# Fitting an antibody Fv to prophage pi2 protein 40

This site on prophage pi2 protein 40 poses a mixed chemical problem. Its helices and loops place hydrophobic side chains close to acidic ones, so a binder must cover nonpolar surface while leaving carboxylates with water or a polar partner.

Target sequence: MEKTIIIDGKQVRLKGTAATVKKYKAQFRRDLFADMFGLGIISPITPQDGSQPTIDLANADLSKVDFEVIYDLVWLYAKTANPEIADPITWLDGFDEFPISEIIPEIMDLIQSTMGAKKK

Starting Fv: VH: QVQLVQSGAEVKKPGASVKVSCKASGYTLTDSWTNWVRQAPRQGLEWMGMIYPLHGMRRYAQKFKDRVTMTRDTSTSTVYMELSSLRSEDTAVYYCARRNKEQSPPLGLMYWGQGTLVTVSS VL: DIVMTQTPLSLSVTPGQPASISCRSSESSVYRNGSTYFYWYLHKPGQPPQLLIYLVSNRASGVPDRFSGSGSGTDFTLKISRVEAEDVGVYYCMQSLEFTVTFGGGTKVEIK

The two are predicted to dock like this:
């Protein structure tokens, strides 16, 4: 899955593939599913209704949530779409604004594709 | 030009529920958070929560989390805020509001509905 | 929960004179990328709230240059260099911190 979103007035190409989970592990030495579920805001897939995993923000205590995984995942999607972008920190420094609350809804379909593909 | 049009004023008794609608026009409802903000008489602005209509992703203010439900109907470009177990202190003007997503960086809550007066009295 | 404290609660100003409104947040709104999601609104009687200042110091479209915002960390200020009759209303600061929006208690500005 591939899409373009606007961050800080800049067009950012994002791409998820079957390799996304493995690429995350190789790059960050962490498990993507553990990090996403460790946020405490990812709803599990319910096979009976065929629903996709979703981010459940409605009642979560976000004061204890570490959104580091989201920054890393967005970079990974961007790196997958454009291999020429810099390392995560250098790339992020290129933005004056990087609003997680606006970015997460825009990438929810990529997250669902990445997380749902693992459930096969 | 974004325009947010809310449902009309309501009078409710304590213990009832109210459902306020907010219909968007001018461009796609689904591409931005829709926020709900209220103001009780002689009180300040109070954020109640928000919904992202595309996925139904929601975030509720802690004060309202047990009584508020936000929903959407993307086919009619409408979001809803339902507040249950009404009390007299819930008498307020209720606003929907959203940011201008076409402008960057984030510009705060640029577009506001006209407001919906909800009166809770016995 | 974040608490936003505005001072003063009300302000009576002679037309043409400056006004200053302070807002203090119980928690910083600075994110890792250095951004501060801090805003000012004006709520005039009979109208919806109007965005004045976004991201600490930027004027929204159509807002006169007599309005300026400043601040960092937990302390923010709105200044009106010369108050005019149309500036009457209640001013609110607002902070957005990761999916949570908080308004200040408001500052009523009147002409005396």
């Amino acid at each position: 899955m591939e899409k373009t979103i606007i961050i800080d007035g800049k067009q950012v190409r994002l791409k998820g593939t079957a390799a996304t989970v493995k690429k995350y592990k190789a790059q960050f030495r962490r498990d993507l599913f553990a990090d996403m579920f460790g946020l405490g805001i990812i709803s599990p897939i319910t096979p009976q209704d065929g629903s996709q995993p979703t981010i459940d923000l409605a009642n979560a205590d976000l004061s204890k949530v570490d959104f580091e995984v989201i920054y890393d995942l967005v970079w990974l999607y961007a790196k997958t779409a454009n291999p020429e972008i810099a390392d995560p920190i250098t790339w992020l420094d290129g933005f004056d604004e990087f609003p997680i609350s606006e970015i997460i809804p825009e990438i929810m379909d990529l997250i669902q594709s990445t997380m749902g593909a693992k459930k096969k | 030009q974004v325009q947010l049009v809310q449902s009309g004023a309501e009078v409710k008794k304590p213990g009832a529920s109210v459902k306020v609608s907010c219909k968007a026009s001018g461009y796609t409802l689904t591409d931005s958070w829709t926020n709900w903000v209220r103001q009780a008489p002689r009180q300040g602005l109070e954020w109640m929560g928000m919904i992202y209509p595309l996925h139904g992703m929601r975030r509720y203010a802690q004060k309202f989390k047990d009584r508020v439900t936000m929903t959407r109907d993307t086919s009619t470009s409408t979001v809803y805020m339902e507040l249950s177990s009404l009390r007299s202190e819930d008498t307020a003007v209720y606003y929907c509001a959203r940011r201008n997503k076409e402008q960057s960086p984030p510009l705060g809550l640029m577009y506001w509905g006209q407001g919906t007066l909800v009166t809770v009295s016995s | 929960d974040i608490v936003m404290t505005q001072t003063p609660l009300s302000l009576s100003v002679t037309p043409g004179q400056p006004a200053s409104i302070s807002c203090r947040s119980s928690e910083s709104s600075v994110y890792r990328n250095g951004s501060t999601y801090f805003y000012w609104y004006l709520h005039k009687p009979g109208q919806p709230p109007q965005l004045l200042i976004y991201l600490v110091s930027n004027r929204a479209s159509g807002v006169p240059d007599r309005f300026s915002g400043s601040g960092s960390g937990t302390d923010f200020t709105l200044k009106i260099s010369r108050v005019e009759a149309e500036d009457v209303g209640v001013y609110y600061c607002m902070q957005s911190l990761e999916f949570t929006v908080t308004f200040g208690g408001g500052t009523k500005v009147e002409i005396k």

All structures and binding outcomes here are computed predictions, not measurements. Numbering runs sequentially along each chain. Binder residues are labelled heavy or light, and each candidate is made from, and compared with, the template, meaning the best design so far.

## 1. Heavy R99I / light L55H

All told, the heavy R99I / light L55H candidate is predicted to bind about as well as the starting template. In CDR-H3, isoleucine still rests against target E102 but cannot form arginine's salt bridge. In CDR-L2, histidine hydrogen-bonds to target E97, which leucine only grazed. The changes may offset each other, or both may matter little. Neither is kept.

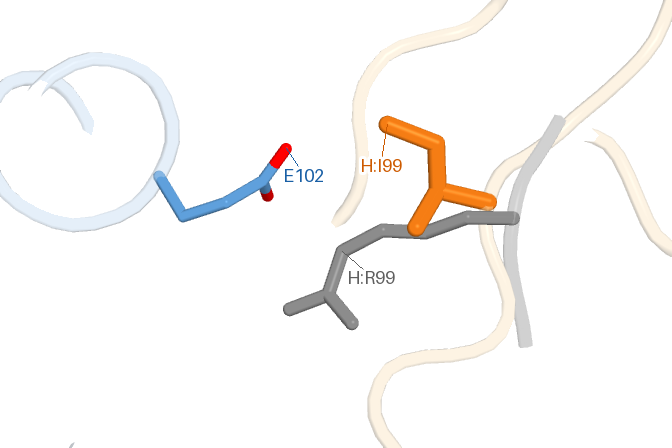
Heavy R99I beside target E102, with the old side chain gray, the new one orange and the target residue blue. Dashes in these pictures mark polar contacts in a single prediction; the discussion ignores those that don't recur across predictions.

## 2. Light R32K

Light R32K, compared with the template, is predicted to preserve affinity. Lysine retains this CDR-L1 position's salt bridge to target E68 but gives up arginine's packing against target Y71. That packing seems to contribute little, and the template stands.

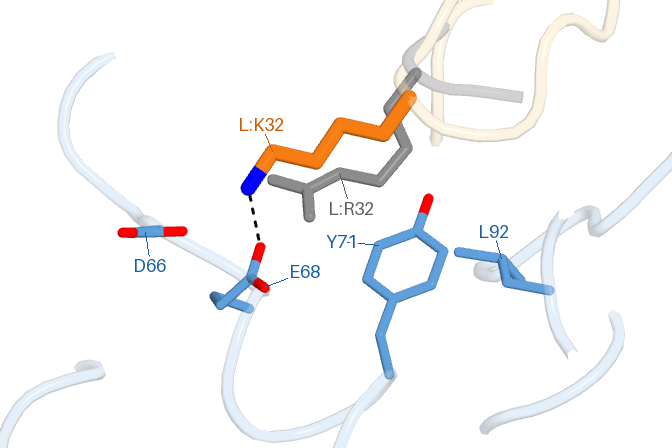
Light R32K with target D66, E68, Y71 and L92.

## 3. Light E98F

With light E98F in place, the modelled binder appears to match the template. Both glutamate and phenylalanine lie against target F67 from this CDR-L3 position. The ring reaches no new partner, which may explain why added hydrophobicity brings no benefit. The edit is set aside.

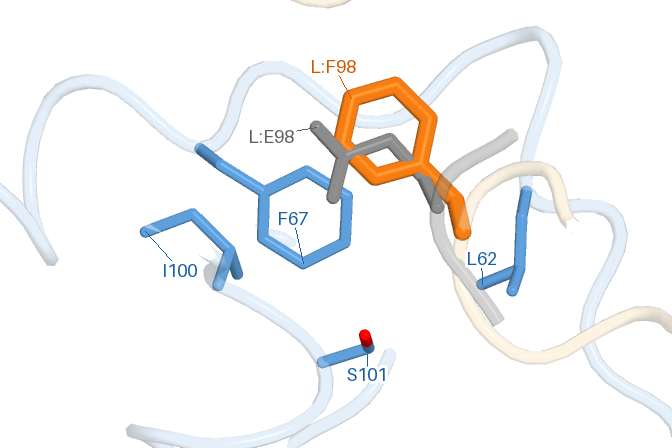
Light E98F with target L62, F67, I100 and S101.

## 4. Heavy R99Y

Overall, the heavy R99Y candidate is expected to bind much as the template does. Tyrosine keeps contact with target E102 without the salt bridge. Elsewhere, heavy Y52 gains a hydrogen bond to target E106, while light R32 loses its pairing with target E68. As with isoleucine, the charge at heavy 99 looks dispensable, though the template retains arginine.

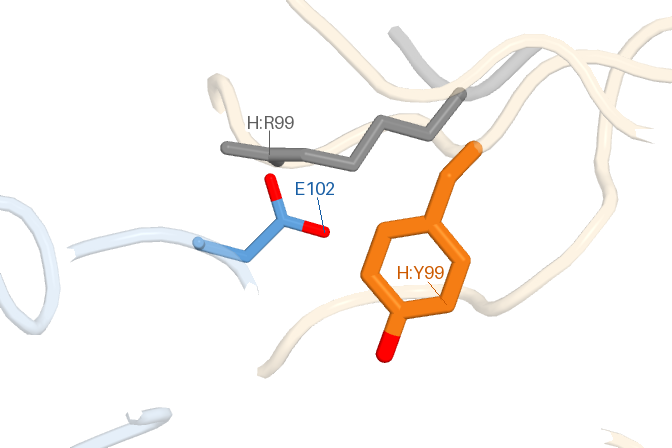
Heavy R99Y beside target E102.

## 5. Heavy R58F

Heavy R58F is predicted to reduce affinity relative to the template. In CDR-H2, arginine's backbone hydrogen-bonds to that of target A58. Phenylalanine instead lies along target N59, A60 and D61, and the backbone pairing shifts to target A60 and L62. Neighbouring heavy R59 and Y60 lose their packing against target L57 and A58, respectively. The new contacts may therefore cost a better alignment of the loops. Arginine stays.

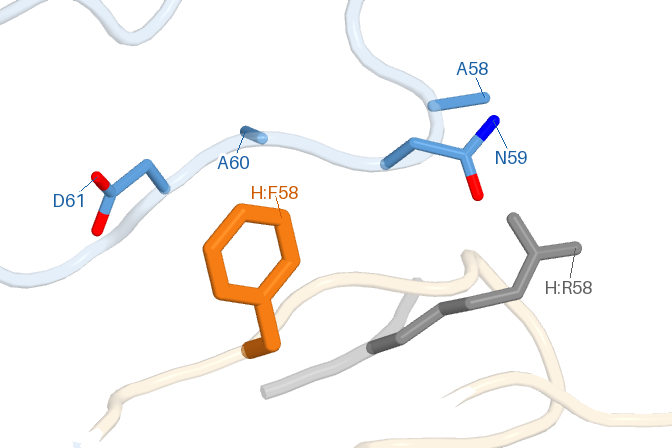
Heavy R58F along target A58, N59, A60 and D61.

## 6. Heavy S104H

With heavy S104H, the candidate is predicted to outbind the template. Serine in CDR-H3 offers only a hydrogen bond to the backbone of target G9. Histidine keeps it, adds one to target D8 and packs against both residues. Contacts also shift around heavy Y52 and CDR-L1, but a plausible reason for the gain is that a ring covers more of this target loop. This candidate becomes the template.

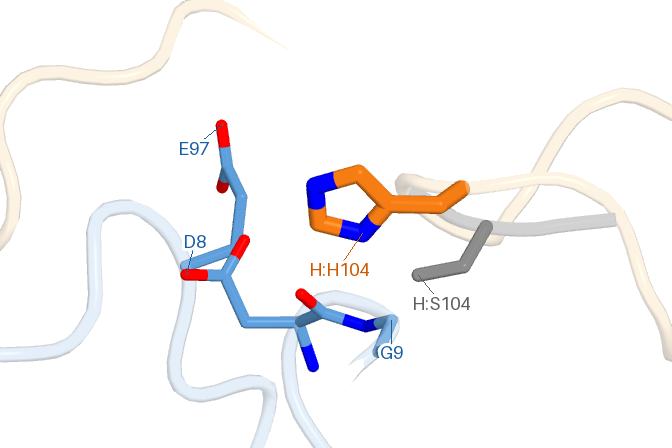
Heavy S104H with target D8, G9 and E97.

## 7. Light F99N

All told, the light F99N candidate is computed to bind far more weakly than the template. Phenylalanine in CDR-L3 nestles among target L57, L62, F67, I100 and S101, a mostly hydrophobic cluster. With asparagine, no reliable bound arrangement emerges, so there are no new contacts to inspect. A small polar amide probably cannot replace the ring as an anchor, and the edit is dropped.

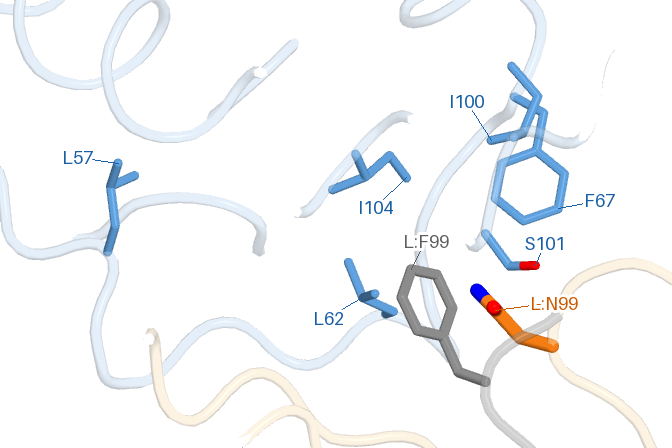
Light F99N among target L57, L62, F67, I100, S101 and I104.

## 8. Heavy R59Y/R99S

Heavy R59Y/R99S, set against the template, is expected to lower affinity. Tyrosine at heavy 59 still touches target L57 and L62 but lacks arginine's hydrogen bonds to the backbone of target L57 and A60. Serine at heavy 99 loses steady contact with the target, whereas the tolerated isoleucine and tyrosine both reached target E102. Either edit, or both, could be responsible, and neither goes forward.

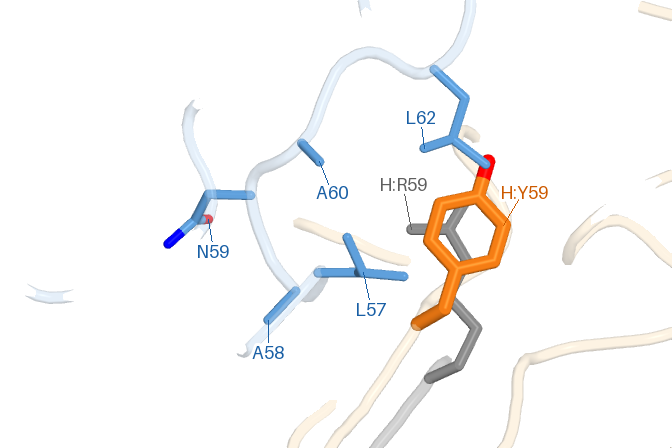
Heavy R59Y with target L57, A58, N59, A60 and L62.

## 9. Heavy P105F

With heavy P105F in place, the binder is predicted to fall far short of the template. Proline sits against target E97, while the phenylalanine candidate cannot be placed on the target with confidence. That contact alone hardly explains so large a loss. Proline may hold CDR-H3 in shape, or the aromatic ring may not fit. Proline is retained.

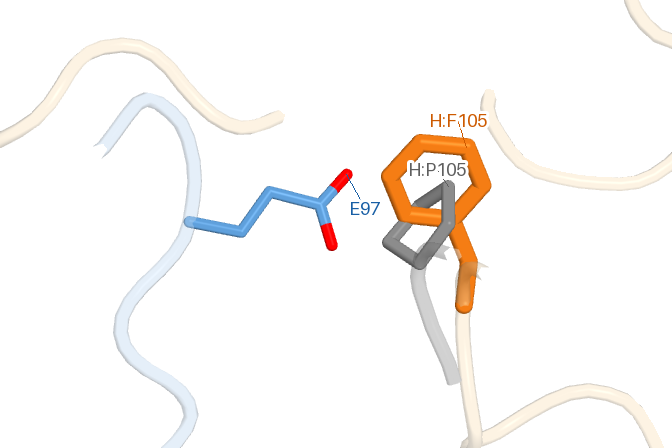
Heavy P105F beside target E97.

## 10. Light N33K

On balance, the light N33K candidate is predicted to bind more strongly than the template. Asparagine in CDR-L1 touches target D96 and E97 and hydrogen-bonds to the former's backbone. Lysine forms a salt bridge with target D96, suggesting that positive charge suits this acidic loop. The gain comes even though light R32 loses target E68 and Y71, and heavy H104 loses its hydrogen bond to target D8. The edit joins heavy S104H in the template.

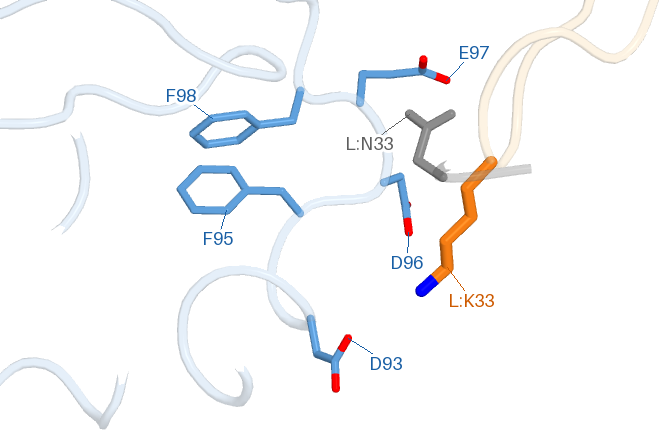
Light N33K with target D93, F95, D96, E97 and F98.

## 11. Heavy R58Q / light S35P

Heavy R58Q / light S35P is predicted to leave affinity about where the template has it. Glutamine preserves the backbone hydrogen bond to target A58 that phenylalanine displaced. In CDR-L1, proline trades serine's hydrogen bond to target E97 for packing, and light K33 switches its salt bridge from target D96 to D93. The acidic stretch seems to offer alternative partners. Neither edit is adopted.

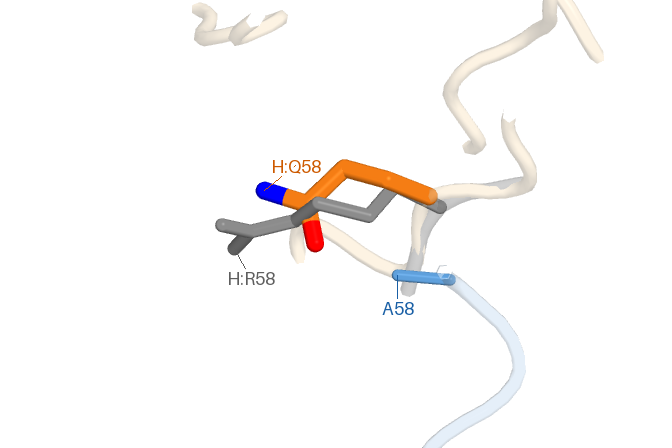
Heavy R58Q beside target A58.

## 12. Heavy Y52W / light S35N

Carrying heavy Y52W / light S35N, the modelled binder appears to outbind the template. In CDR-H2, tyrosine touches target P105 and hydrogen-bonds to target E106. Tryptophan gives up that bond but spreads across target E102, P105 and E106. Light N35 hydrogen-bonds to target E97 as serine did, while nearby light Y31 gains packing and a backbone hydrogen bond at target F98. Broader coverage of the helix and a closer CDR-L1 fit could both help, and neither edit is tested alone. Both enter the template.

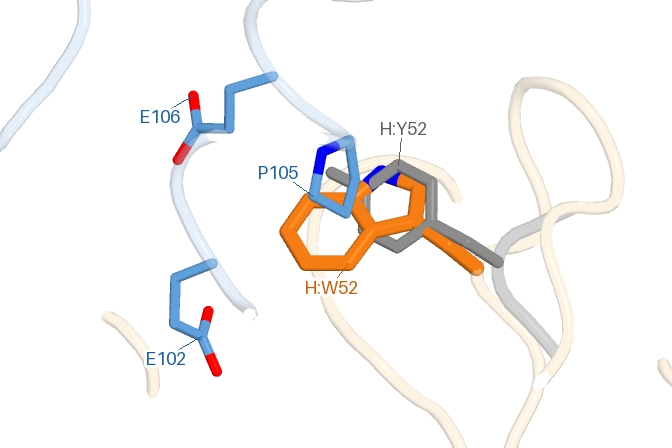
Heavy Y52W with target E102, P105 and E106.

## 13. Heavy H104W

Overall, the heavy H104W candidate is computed to bind about as strongly as the template. Histidine by now rests against target I6 and G9, whereas tryptophan contacts target D8, G9 and E97. Heavy W52 also loses its packing against target E102. The larger ring seems to redistribute contact without improving it, so histidine stays.

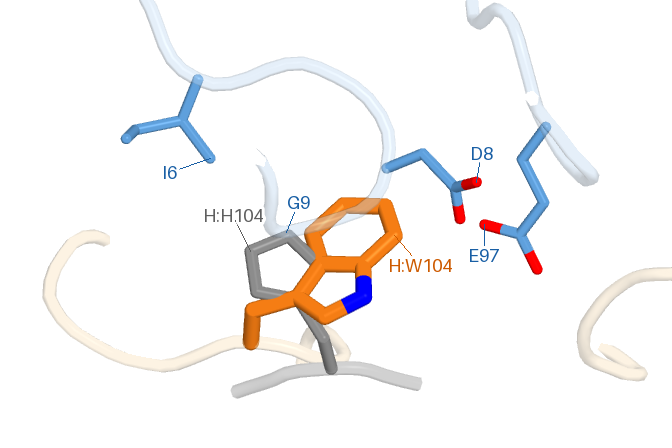
Heavy H104W with target I6, D8, G9 and E97.

## 14. Light Y37R

Light Y37R, compared with the template, is expected to maintain affinity. Tyrosine in CDR-L1 packs against target E97 and hydrogen-bonds to it. Arginine forms salt bridges with target E97 and E102, but light Y31 loses its hold on target F98. That loss, or the cost of stripping water from the charges, may cancel the benefit. The template is unchanged.

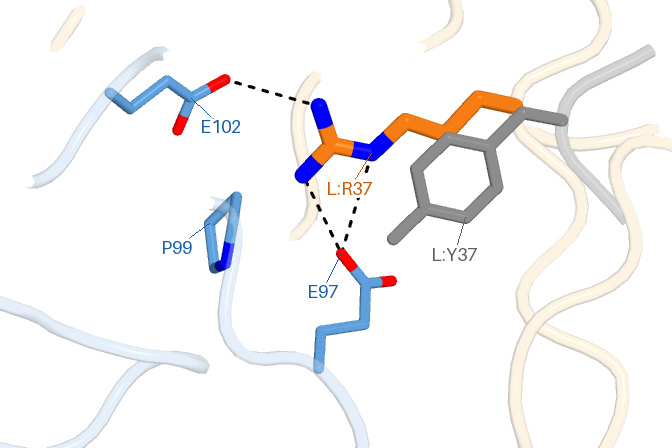
Light Y37R with target E97, P99 and E102.

## 15. Heavy K101Y

With heavy K101Y in place, the binder is predicted to underperform the template by a wide margin. Lysine in CDR-H3 forms a salt bridge with target E106, and the tyrosine candidate yields no dependable bound structure. Loss of the charge pair is a likely cause, although the ring's bulk could also interfere. Lysine is kept.

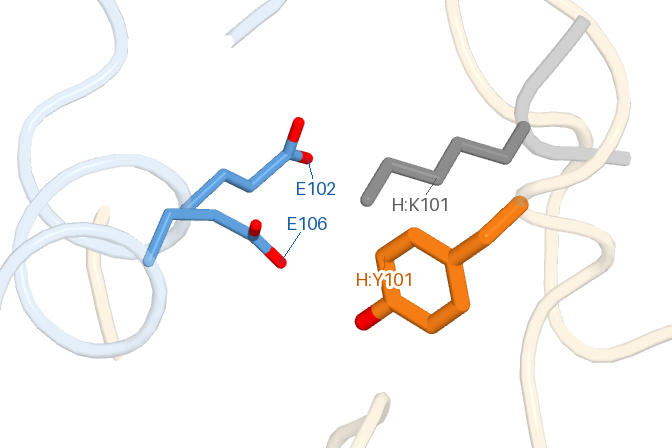
Heavy K101Y with target E102 and E106.

## What this target wants from a binder

The best design in the series carries heavy Y52W/S104H and light N33K/S35N. Its predicted binding is far better than that of the starting Fv, with moderate confidence in the modelled interface.

Its sequence: VH: QVQLVQSGAEVKKPGASVKVSCKASGYTLTDSWTNWVRQAPRQGLEWMGMIWPLHGMRRYAQKFKDRVTMTRDTSTSTVYMELSSLRSEDTAVYYCARRNKEQHPPLGLMYWGQGTLVTVSS VL: DIVMTQTPLSLSVTPGQPASISCRSSESSVYRKGNTYFYWYLHKPGQPPQLLIYLVSNRASGVPDRFSGSGSGTDFTLKISRVEAEDVGVYYCMQSLEFTVTFGGGTKVEIK

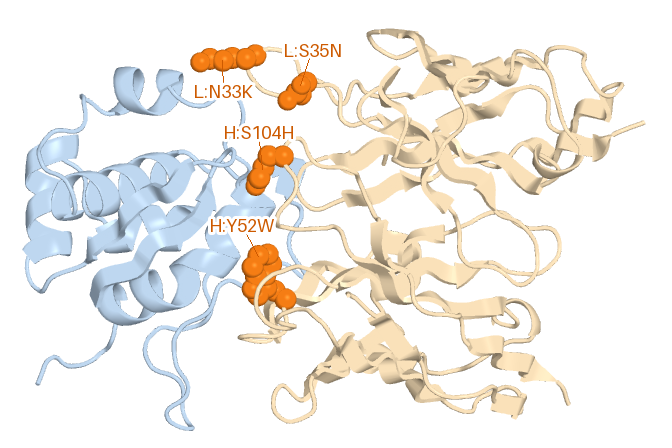
The whole final complex, with the target pale blue, the binder pale orange and the side chains that differ from the start as orange spheres.

The predictions favor hydrophobic anchors with polar partners around them. Light F99 supplies a ring to the cluster around target L57, L62, F67 and I100. Heavy W33, W52 and M57 cover the area around target P105, although none is tested alone. At heavy 104, histidine or tryptophan suits the loop around target G9.

Among the charges, the predictions favor lysine at heavy 101, facing target E106, and at light 33, facing target D96 or D93. Light N35 and Y37 provide hydrogen bonds to target E97. Salt bridges are not equally valuable: heavy 99 tolerates uncharged side chains that still reach target E102, and arginine at light 37 brings no net gain.

The predictions argue against a small polar residue at light 99, tyrosine at heavy 101, phenylalanine in place of heavy P105 or R58, and the combination heavy R59Y/R99S. They favor keeping the hydrogen bonds from heavy R58 and R59 to the backbone of target L57, A58 and A60.